The starting design is a 113-residue nanobody with no settled position on its target, the bacterial regulatory protein GemA. Every structure and binding effect described here is computed rather than measured.

Target sequence: MTTNDSPEQRRRDLAMIHLAKKELNLDDDMYRDILQQCCQAESAAELDAPNRRKLLAFFRGRGWGRRDHTQKRPKNINLPDRSRLLRKIGALLAEARRPWSYADTLAKRMYKVDSLTFCKPEHLNGIIAALVKDAQRHGRRTA

Starting nanobody: QVQLVESGGGLVQPGRSLRLSCAASGYPVSKLGMAWYRQAPGKQRELVASIYLRGRTNYADSVKGRFTISRDNGKNTVYLQMNSLKPEDTAVYYCNVRFYDYWGQGTQVTVSS

The two are predicted to dock like this:
């Protein structure tokens, strides 16, 4: 007897999986590796409800949606894209167990600004790219 | 549950070659992204090479052109061919299932005159 997996719940689960892929900045090869390793599937469309939940739990365990409660996040200058980019930087730092000052150092070296507070969105994207490359080199999740 | 055993390390002179092996059991390597890491004394563990399920490879800049990661699904084994070895390559080498905390015990590579 099949479980109660409604089309609406499936659609919501798949939307969340897609969002996690985007927020964790996973390229297609990383994402497919995770699907196969976590759920033995080639696409999210193949997943039943238990496996969709397993995959979402895997992403959350790797820092998706997590905030670093031990350090104050840089102030948001009230731009939606900037807030999203800062959340991504925070997730990557948390997965690496690095402080926000690590990203301030990157901003200083890469763009000659004093801190993340002064970074333009294109600077934040560059910092995210550097953090993702570092995570890939060390086998960490790109949360 | 995947278990990983590294082998093939040793003491070699600069310029020589070694091939490291990572024998996997409990799951087929054809279904796993795999990586090699190394850790020199007093340093953090660093990624050396990785191989994706579809065959894409990545290498640290310090080893590009000298090291090659490969997979033999028939032997359930991942290799690291290390050519033109330098003293800076001295480290314990570990294989790892990418995105998971499954590690082997490591194999020592020492490159010394």
């Amino acid at each position: 007897m099949t479980t109660n997996d409604s089309p609406e719940q499936r659609r919501r689960d798949l939307a969340m999986i897609h969002l996690a892929k985007k927020e964790l900045n996973l390229d297609d090869d990383m994402y497919r590796d995770i699907l196969q390793q976590c759920c033995q599937a080639e696409s999210a469309a193949e997943l039943d409800a238990p496996n969709r939940r397993k995959l979402l739990a895997f992403f959350r365990g790797r820092g998706w949606g997590r905030r670093d409660h031990t350090q104050k996040r840089p102030k948001n200058i009230n731009l939606p894209d900037r807030s999203r980019l800062l959340r991504k930087i925070g997730a990557l730092l948390a997965e690496a167990r690095r402080p926000w000052s690590y990203a301030d150092t990157l901003a200083k070296r890469m763009y000659k600004v004093d801190s993340l507070t002064f970074c333009k969105p294109e600077h934040l994207n560059g910092i995210i790219a550097a953090l993702v490359k570092d995570a890939q080199r060390h086998g960490r999740r790109t949360a | 549950q995947v278990q990983l055993v590294e082998s093939g390390g040793g003491l070699v002179q600069p310029g020589r070659s070694l091939r490291l092996s990572c024998a996997a059991s409990g799951y087929p390597v054809s279904k796993l992204g795999m990586a090699w890491y190394r850790q020199a004394p007093g340093k953090q563990r660093e990624l050396v090479a990785s191989i994706y399920l579809r065959g894409r490879t990545n290498y640290a800049d310090s080893v590009k052109g000298r090291f090659t990661i490969s997979r033999d699904n028939g032997k359930n084994t991942v290799y690291l061919q290390m050519n033109s070895l330098k003293p800076e390559d001295t480290a314990v080498y570990y294989c790892n299932v990418r995105f998971y905390d499954y590690w082997g015990q490591g194999t020592q590579v020492t490159v010394s005159s």

Numbering runs sequentially along each chain, not by an antibody scheme. Each round makes substitutions in the binder's loops (CDR1, CDR2 and CDR3), starting from the best design so far, called the parent.

## Round 1: L53I

Binder Leu53, in CDR2, has no reliable contacts to start with. Does L53I cost affinity?

No, predicted affinity rises greatly, and this variant becomes the parent. Ile53 rests against target Asp33 and Gln36, and its backbone hydrogen-bonds to Asp33. Isoleucine branches close to the backbone, which may steady the loop against this helix.

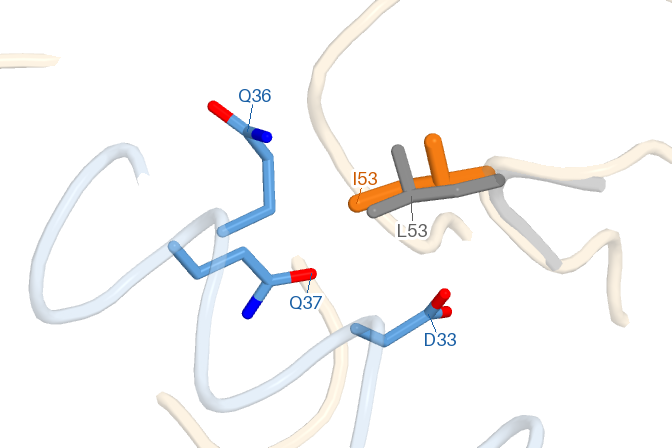
L53I near target Asp33, Gln36 and Gln37, with the old side chain gray, the new one orange and target residues blue. Here and below, any dashes link polar atoms that lie close in one sampled model; a bond that most other predictions lack is treated as absent in the text.

## Round 2: Y52F, F99S, Y100I

Binder Tyr52 touches target Asp29, Met30 and Asp33. In CDR3, Phe99 meets target Met30 and Ile34, and Tyr100 meets Gln37 and Phe58. Does binding drop with Y52F, F99S and Y100I?

Yes, predicted binding drops, and the parent stays. Phe52 keeps the same partners, but the pose shifts: Ser99 hydrogen-bonds to target Gln37, binder Leu32 leaves that residue, and Ile100 finds no lasting contact. Removing both CDR3 rings probably uncovers a hydrophobic patch.

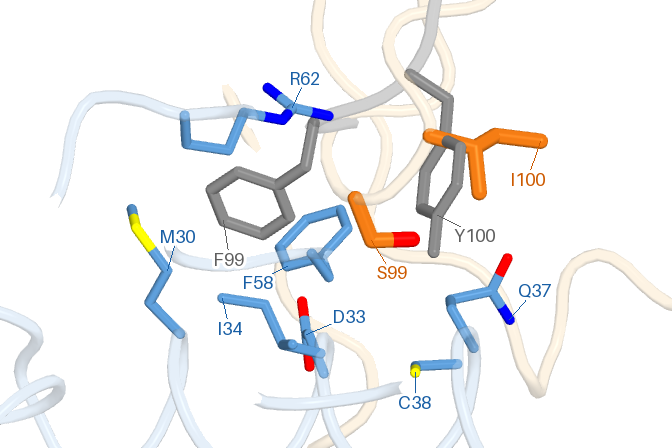
F99S and Y100I near target Met30, Ile34, Gln37 and Phe58.

## Round 3: Y52F, R98Q, Y100F

Binder Tyr52 and Tyr100 sit as before, and Arg98's backbone hydrogen-bonds to target Gln37. Does binding rise after Y52F, R98Q and Y100F?

Yes, it rises in the prediction, and all three carry forward. The binder resettles, with Phe52 and Gln98 preserving the earlier contacts. Phe100 adds target Ile34 and Cys38 to Gln37 and Phe58. Shedding the hydroxyl may suit this largely nonpolar spot, though no substitution is tested alone.

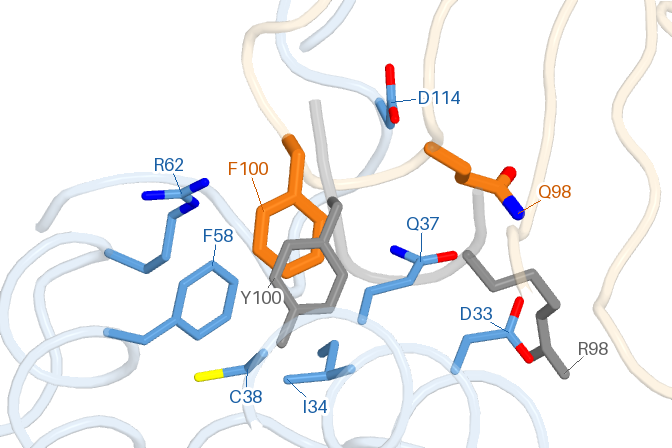
Y100F and R98Q near target Ile34, Gln37, Cys38 and Phe58.

## Round 4: G33A

Binder Gly33, in CDR1, makes a backbone hydrogen bond to target Gln37. What would you expect from G33A?

Expect much weaker binding, so glycine stays. Ala33 keeps the bond and touches target Asp33, which also gains a salt bridge to binder Arg54. Yet the pose moves, suggesting that even a methyl group crowds this close approach.

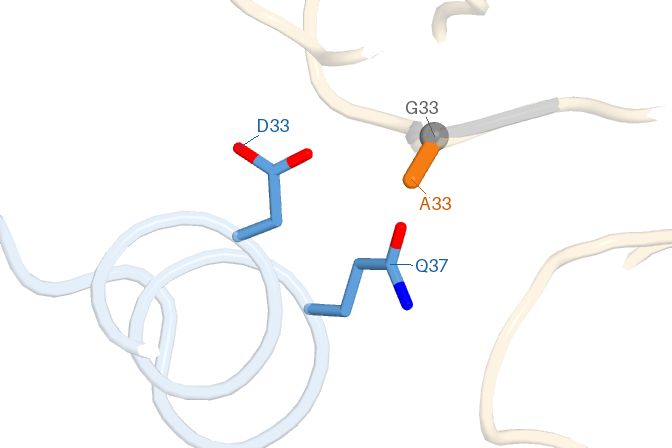
G33A beside target Asp33 and Gln37.

## Round 5: R56M

Binder Arg56, in CDR2, forms salt bridges with target Asp27 and Asp29. Is R56M a gain, a loss or neutral?

It is a large predicted loss, and no dependable pose remains. Methionine is long but uncharged, so pairing with these acids probably anchors the loop.

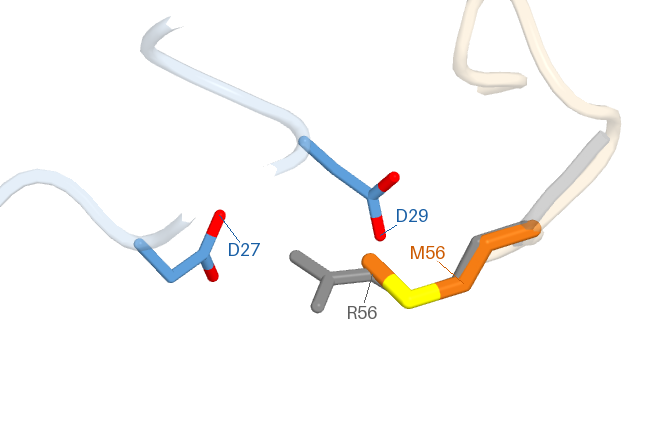
R56M overlaid on the parent's pose, near target Asp27 and Asp29.

## Round 6: K31I, F52M, F99Y

Binder Lys31 touches target Gln36, and Phe52 covers Asp29, Met30 and Asp33. Binder Phe99 meets target Met30, Ile34 and Phe118, with a backbone hydrogen bond to Arg62. Does the K31I, F52M, F99Y variant lose affinity?

Yes, computed affinity falls sharply. The binder's placement becomes uncertain, so contacts cannot tell us which substitution is responsible.

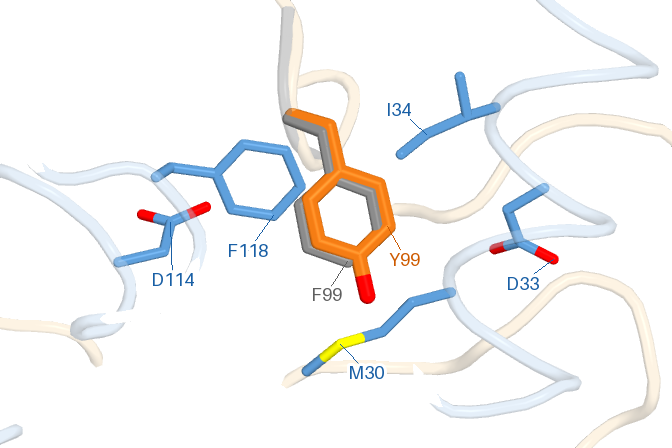
F99Y overlaid on the parent's pose, near target Met30, Ile34 and Phe118.

## Round 7: Y27R, R54H, R56K

Binder Tyr27, in CDR1, grazes target Gln36 and Gln40. Binder Arg54 lies against the similarly charged target Arg32, while Arg56 bridges Asp27 and Asp29. Does binding drop with Y27R, R54H and R56K?

Yes, modelled binding drops steeply. In a shifted pose, Arg27 skims target Gln37, His54 still meets Arg32, and Lys56 bridges only Asp29. Binder Ile53 gains target Gln37, but Lys31 loses Gln36 and Phe100 loses Cys38. Lysine may span the acids less well than arginine, though the other substitutions could contribute.

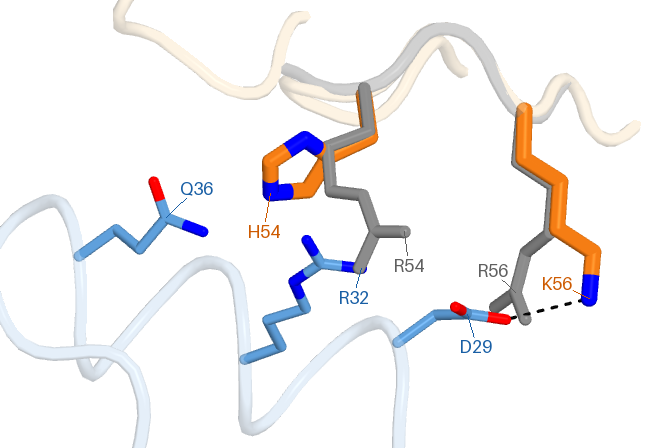
R54H and R56K near target Asp29, Arg32 and Gln36.

## Round 8: F52I, R54M

Binder Phe52 covers target Asp29, Met30 and Asp33, and Arg54 adjoins Arg32. Does binding rise after F52I and R54M?

No, predicted binding falls a long way, leaving no clear pose. Any relief of charge repulsion seems outweighed, perhaps by the loss of the flat ring.

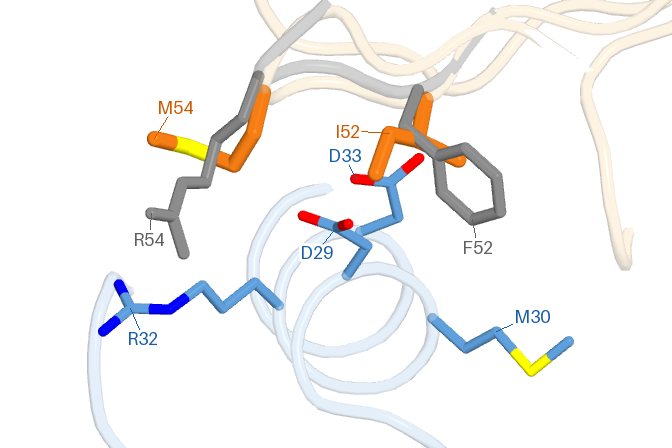
F52I and R54M overlaid on the parent's pose, near target Asp29, Met30, Arg32 and Asp33.

## Round 9: F100G

Binder Phe100 nestles among target Ile34, Gln37, Cys38 and Phe58. What should happen with F100G?

Expect far weaker binding. Gly100 only brushes target Gln37, and the binder shifts. The ring's packing probably matters greatly, and glycine may also loosen the loop.

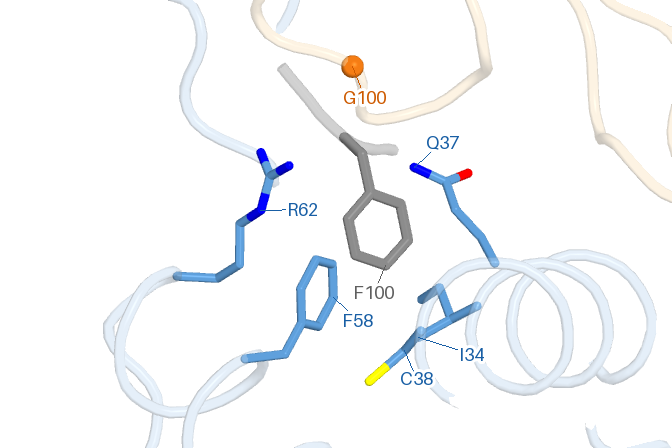
F100G near target Ile34, Gln37, Cys38 and Phe58.

## Round 10: F100V

F100V offers that same patch a small, branched hydrophobic side chain in place of the ring. Is this a gain, a loss or neutral?

It is a predicted loss. Val100 scarcely reaches target Gln37 and Arg62. As the pose moves, binder Arg54 bridges to target Asp28 and Phe99 meets Asp33, but valine seems too short to replace the ring.

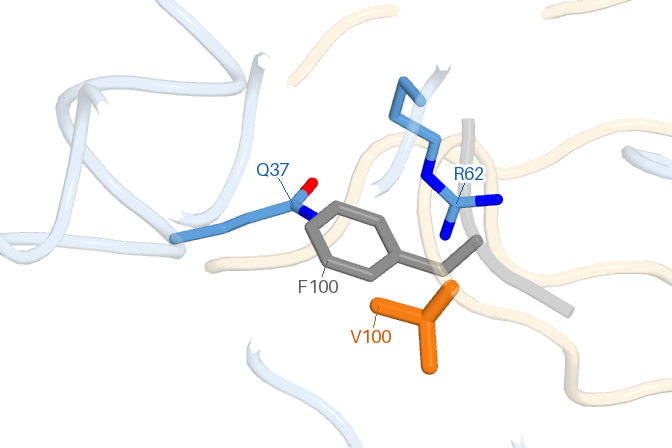
F100V near target Gln37 and Arg62.

## Round 11: L32S, G33A

Binder Leu32 leans on target Gln37, to which Gly33's backbone hydrogen-bonds. Do L32S and G33A cost affinity?

Yes, a great deal of predicted affinity is lost. Ser32 hardly touches target Gln37, while Ala33 keeps its bond and presses on Asp33. The displaced binder again salt-bridges to target Asp33, but its Lys31 leaves Gln36 and its Phe100 leaves Cys38. G33A alone fares similarly, so serine's share is unclear.

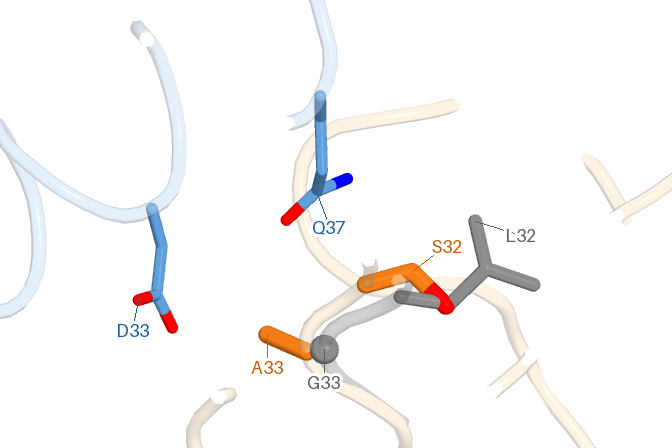
G33A and L32S beside target Asp33 and Gln37.

## Round 12: F52W, I53V, R54D

Binder Phe52, Ile53 and Arg54 line the target helix from Asp29 to Gln36. Does binding drop with F52W, I53V and R54D?

Yes, it drops heavily in the prediction, and the pose is unresolved. Aspartate could in principle attract target Arg32, but nearby acids may repel it, or tryptophan may be too bulky.

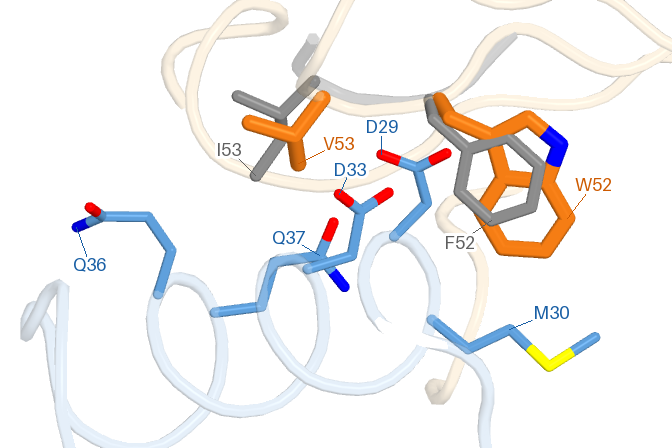
F52W and I53V overlaid on the parent's pose, near target Asp29, Met30, Asp33 and Gln36.

## Round 13: F52W, R54G, F99P

Binder Phe52 and Phe99 both touch target Met30, Arg54 meets Arg32, and Phe99's backbone bonds to Arg62. Does binding rise after F52W, R54G and F99P?

No, computed binding falls far, with no trustworthy placement. Proline removes an aromatic ring and constrains the backbone, a plausible cause that cannot be separated from the other substitutions.

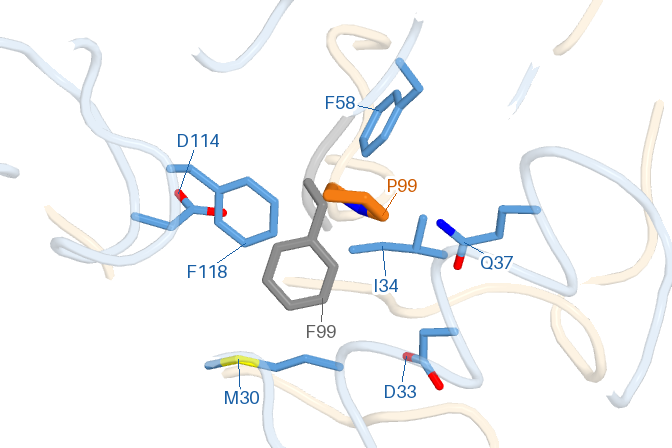
F99P overlaid on the parent's pose, near target Met30, Ile34 and Phe118.

## Round 14: Y27W, M34I

The parent still dates from round 3. In its CDR1, Tyr27 grazes target Gln36 and Gln40, and Met34 has no consistent target contact. What would you expect from Y27W and M34I?

Expect stronger binding, and both carry forward. Trp27 lies against target Gln37 and Gln40, while binder Ile34 stays out of steady contact. The larger ring probably reaches the glutamines better, though isoleucine may help by shaping the loop.

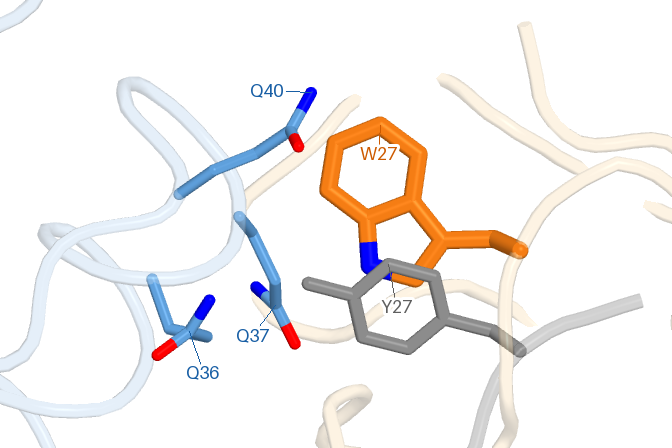
Y27W near target Gln36, Gln37 and Gln40.

## Round 15: W27Y, K31N, Q98I

Binder Trp27 covers target Gln37 and Gln40, Lys31 touches Gln36, and Gln98's backbone bonds to Gln37. Are W27Y, K31N and Q98I together a gain, a loss or neutral?

They are a predicted loss. Tyr27 hydrogen-bonds to target Gln36 and Asn31's backbone to Gln37, while Ile98 only skims Asp33 and Asn78. The shifted pose brings other backbone bonds, but binder Leu32 and Gly33 lose their hold on target Gln37, and Phe100 leaves target Ile34. The new bonds apparently do not repay that disruption.

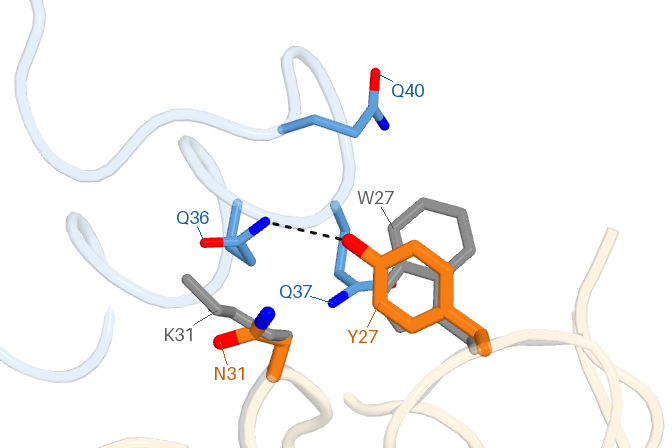
W27Y and K31N near target Gln36, Gln37 and Gln40.

## Round 16: Q98K, F99Y

Binder Gln98 holds target Gln37 through its backbone, and Phe99 meets target Met30, Ile34, Phe118 and Arg62. Do Q98K and F99Y cost affinity?

No, predicted affinity is roughly preserved, and the parent stays. Both positions keep their partners and reach target Asp114, Lys98 by a salt bridge and Tyr99 by a hydrogen bond. Tyr99 also touches target Asp33, but binder Phe100 loses target Ile34. That loss, or the cost of stripping water from polar groups, may cancel the gains.

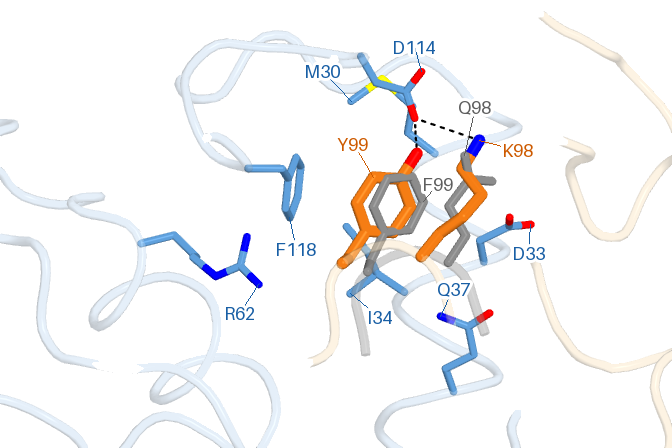
F99Y and Q98K near target Met30, Ile34, Gln37 and Asp114.

## What the target wants

The best design is the round 14 variant, carrying Y27W, M34I, Y52F, L53I, R98Q and Y100F. It is predicted to bind far better than the start, with moderate confidence in its interface.

Final sequence: QVQLVESGGGLVQPGRSLRLSCAASGWPVSKLGIAWYRQAPGKQRELVASIFIRGRTNYADSVKGRFTISRDNGKNTVYLQMNSLKPEDTAVYYCNVQFFDYWGQGTQVTVSS

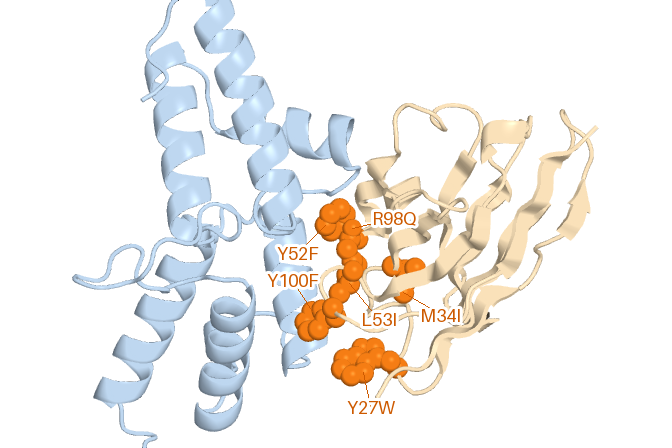
The whole final complex, with the target pale blue, the binder pale orange and side chains that differ from the start as orange spheres.

The predictions favor a binder that follows the target helix from Asp29 to Cys38. Backbone hydrogen bonds run from binder Gly33 and Gln98 to target Gln37, and from binder Ile53 to target Asp33. The binder's framework Glu46 and Leu47, never varied, meet target Lys112.

Single substitutions give the clearest preferences: isoleucine at binder position 53, arginine at 56 facing the acids, glycine at 33 where space seems tight, and phenylalanine at 100 on the hydrophobic patch. Grouped substitutions suggest, less firmly, tryptophan at 27 and phenylalanine-sized rings at 52 and 99.

The predictions argue against shrinking the CDR3 rings, removing the charge at binder position 56 or adding a side chain at 33, and extra polar contacts bring no expected gain here when existing packing is disturbed.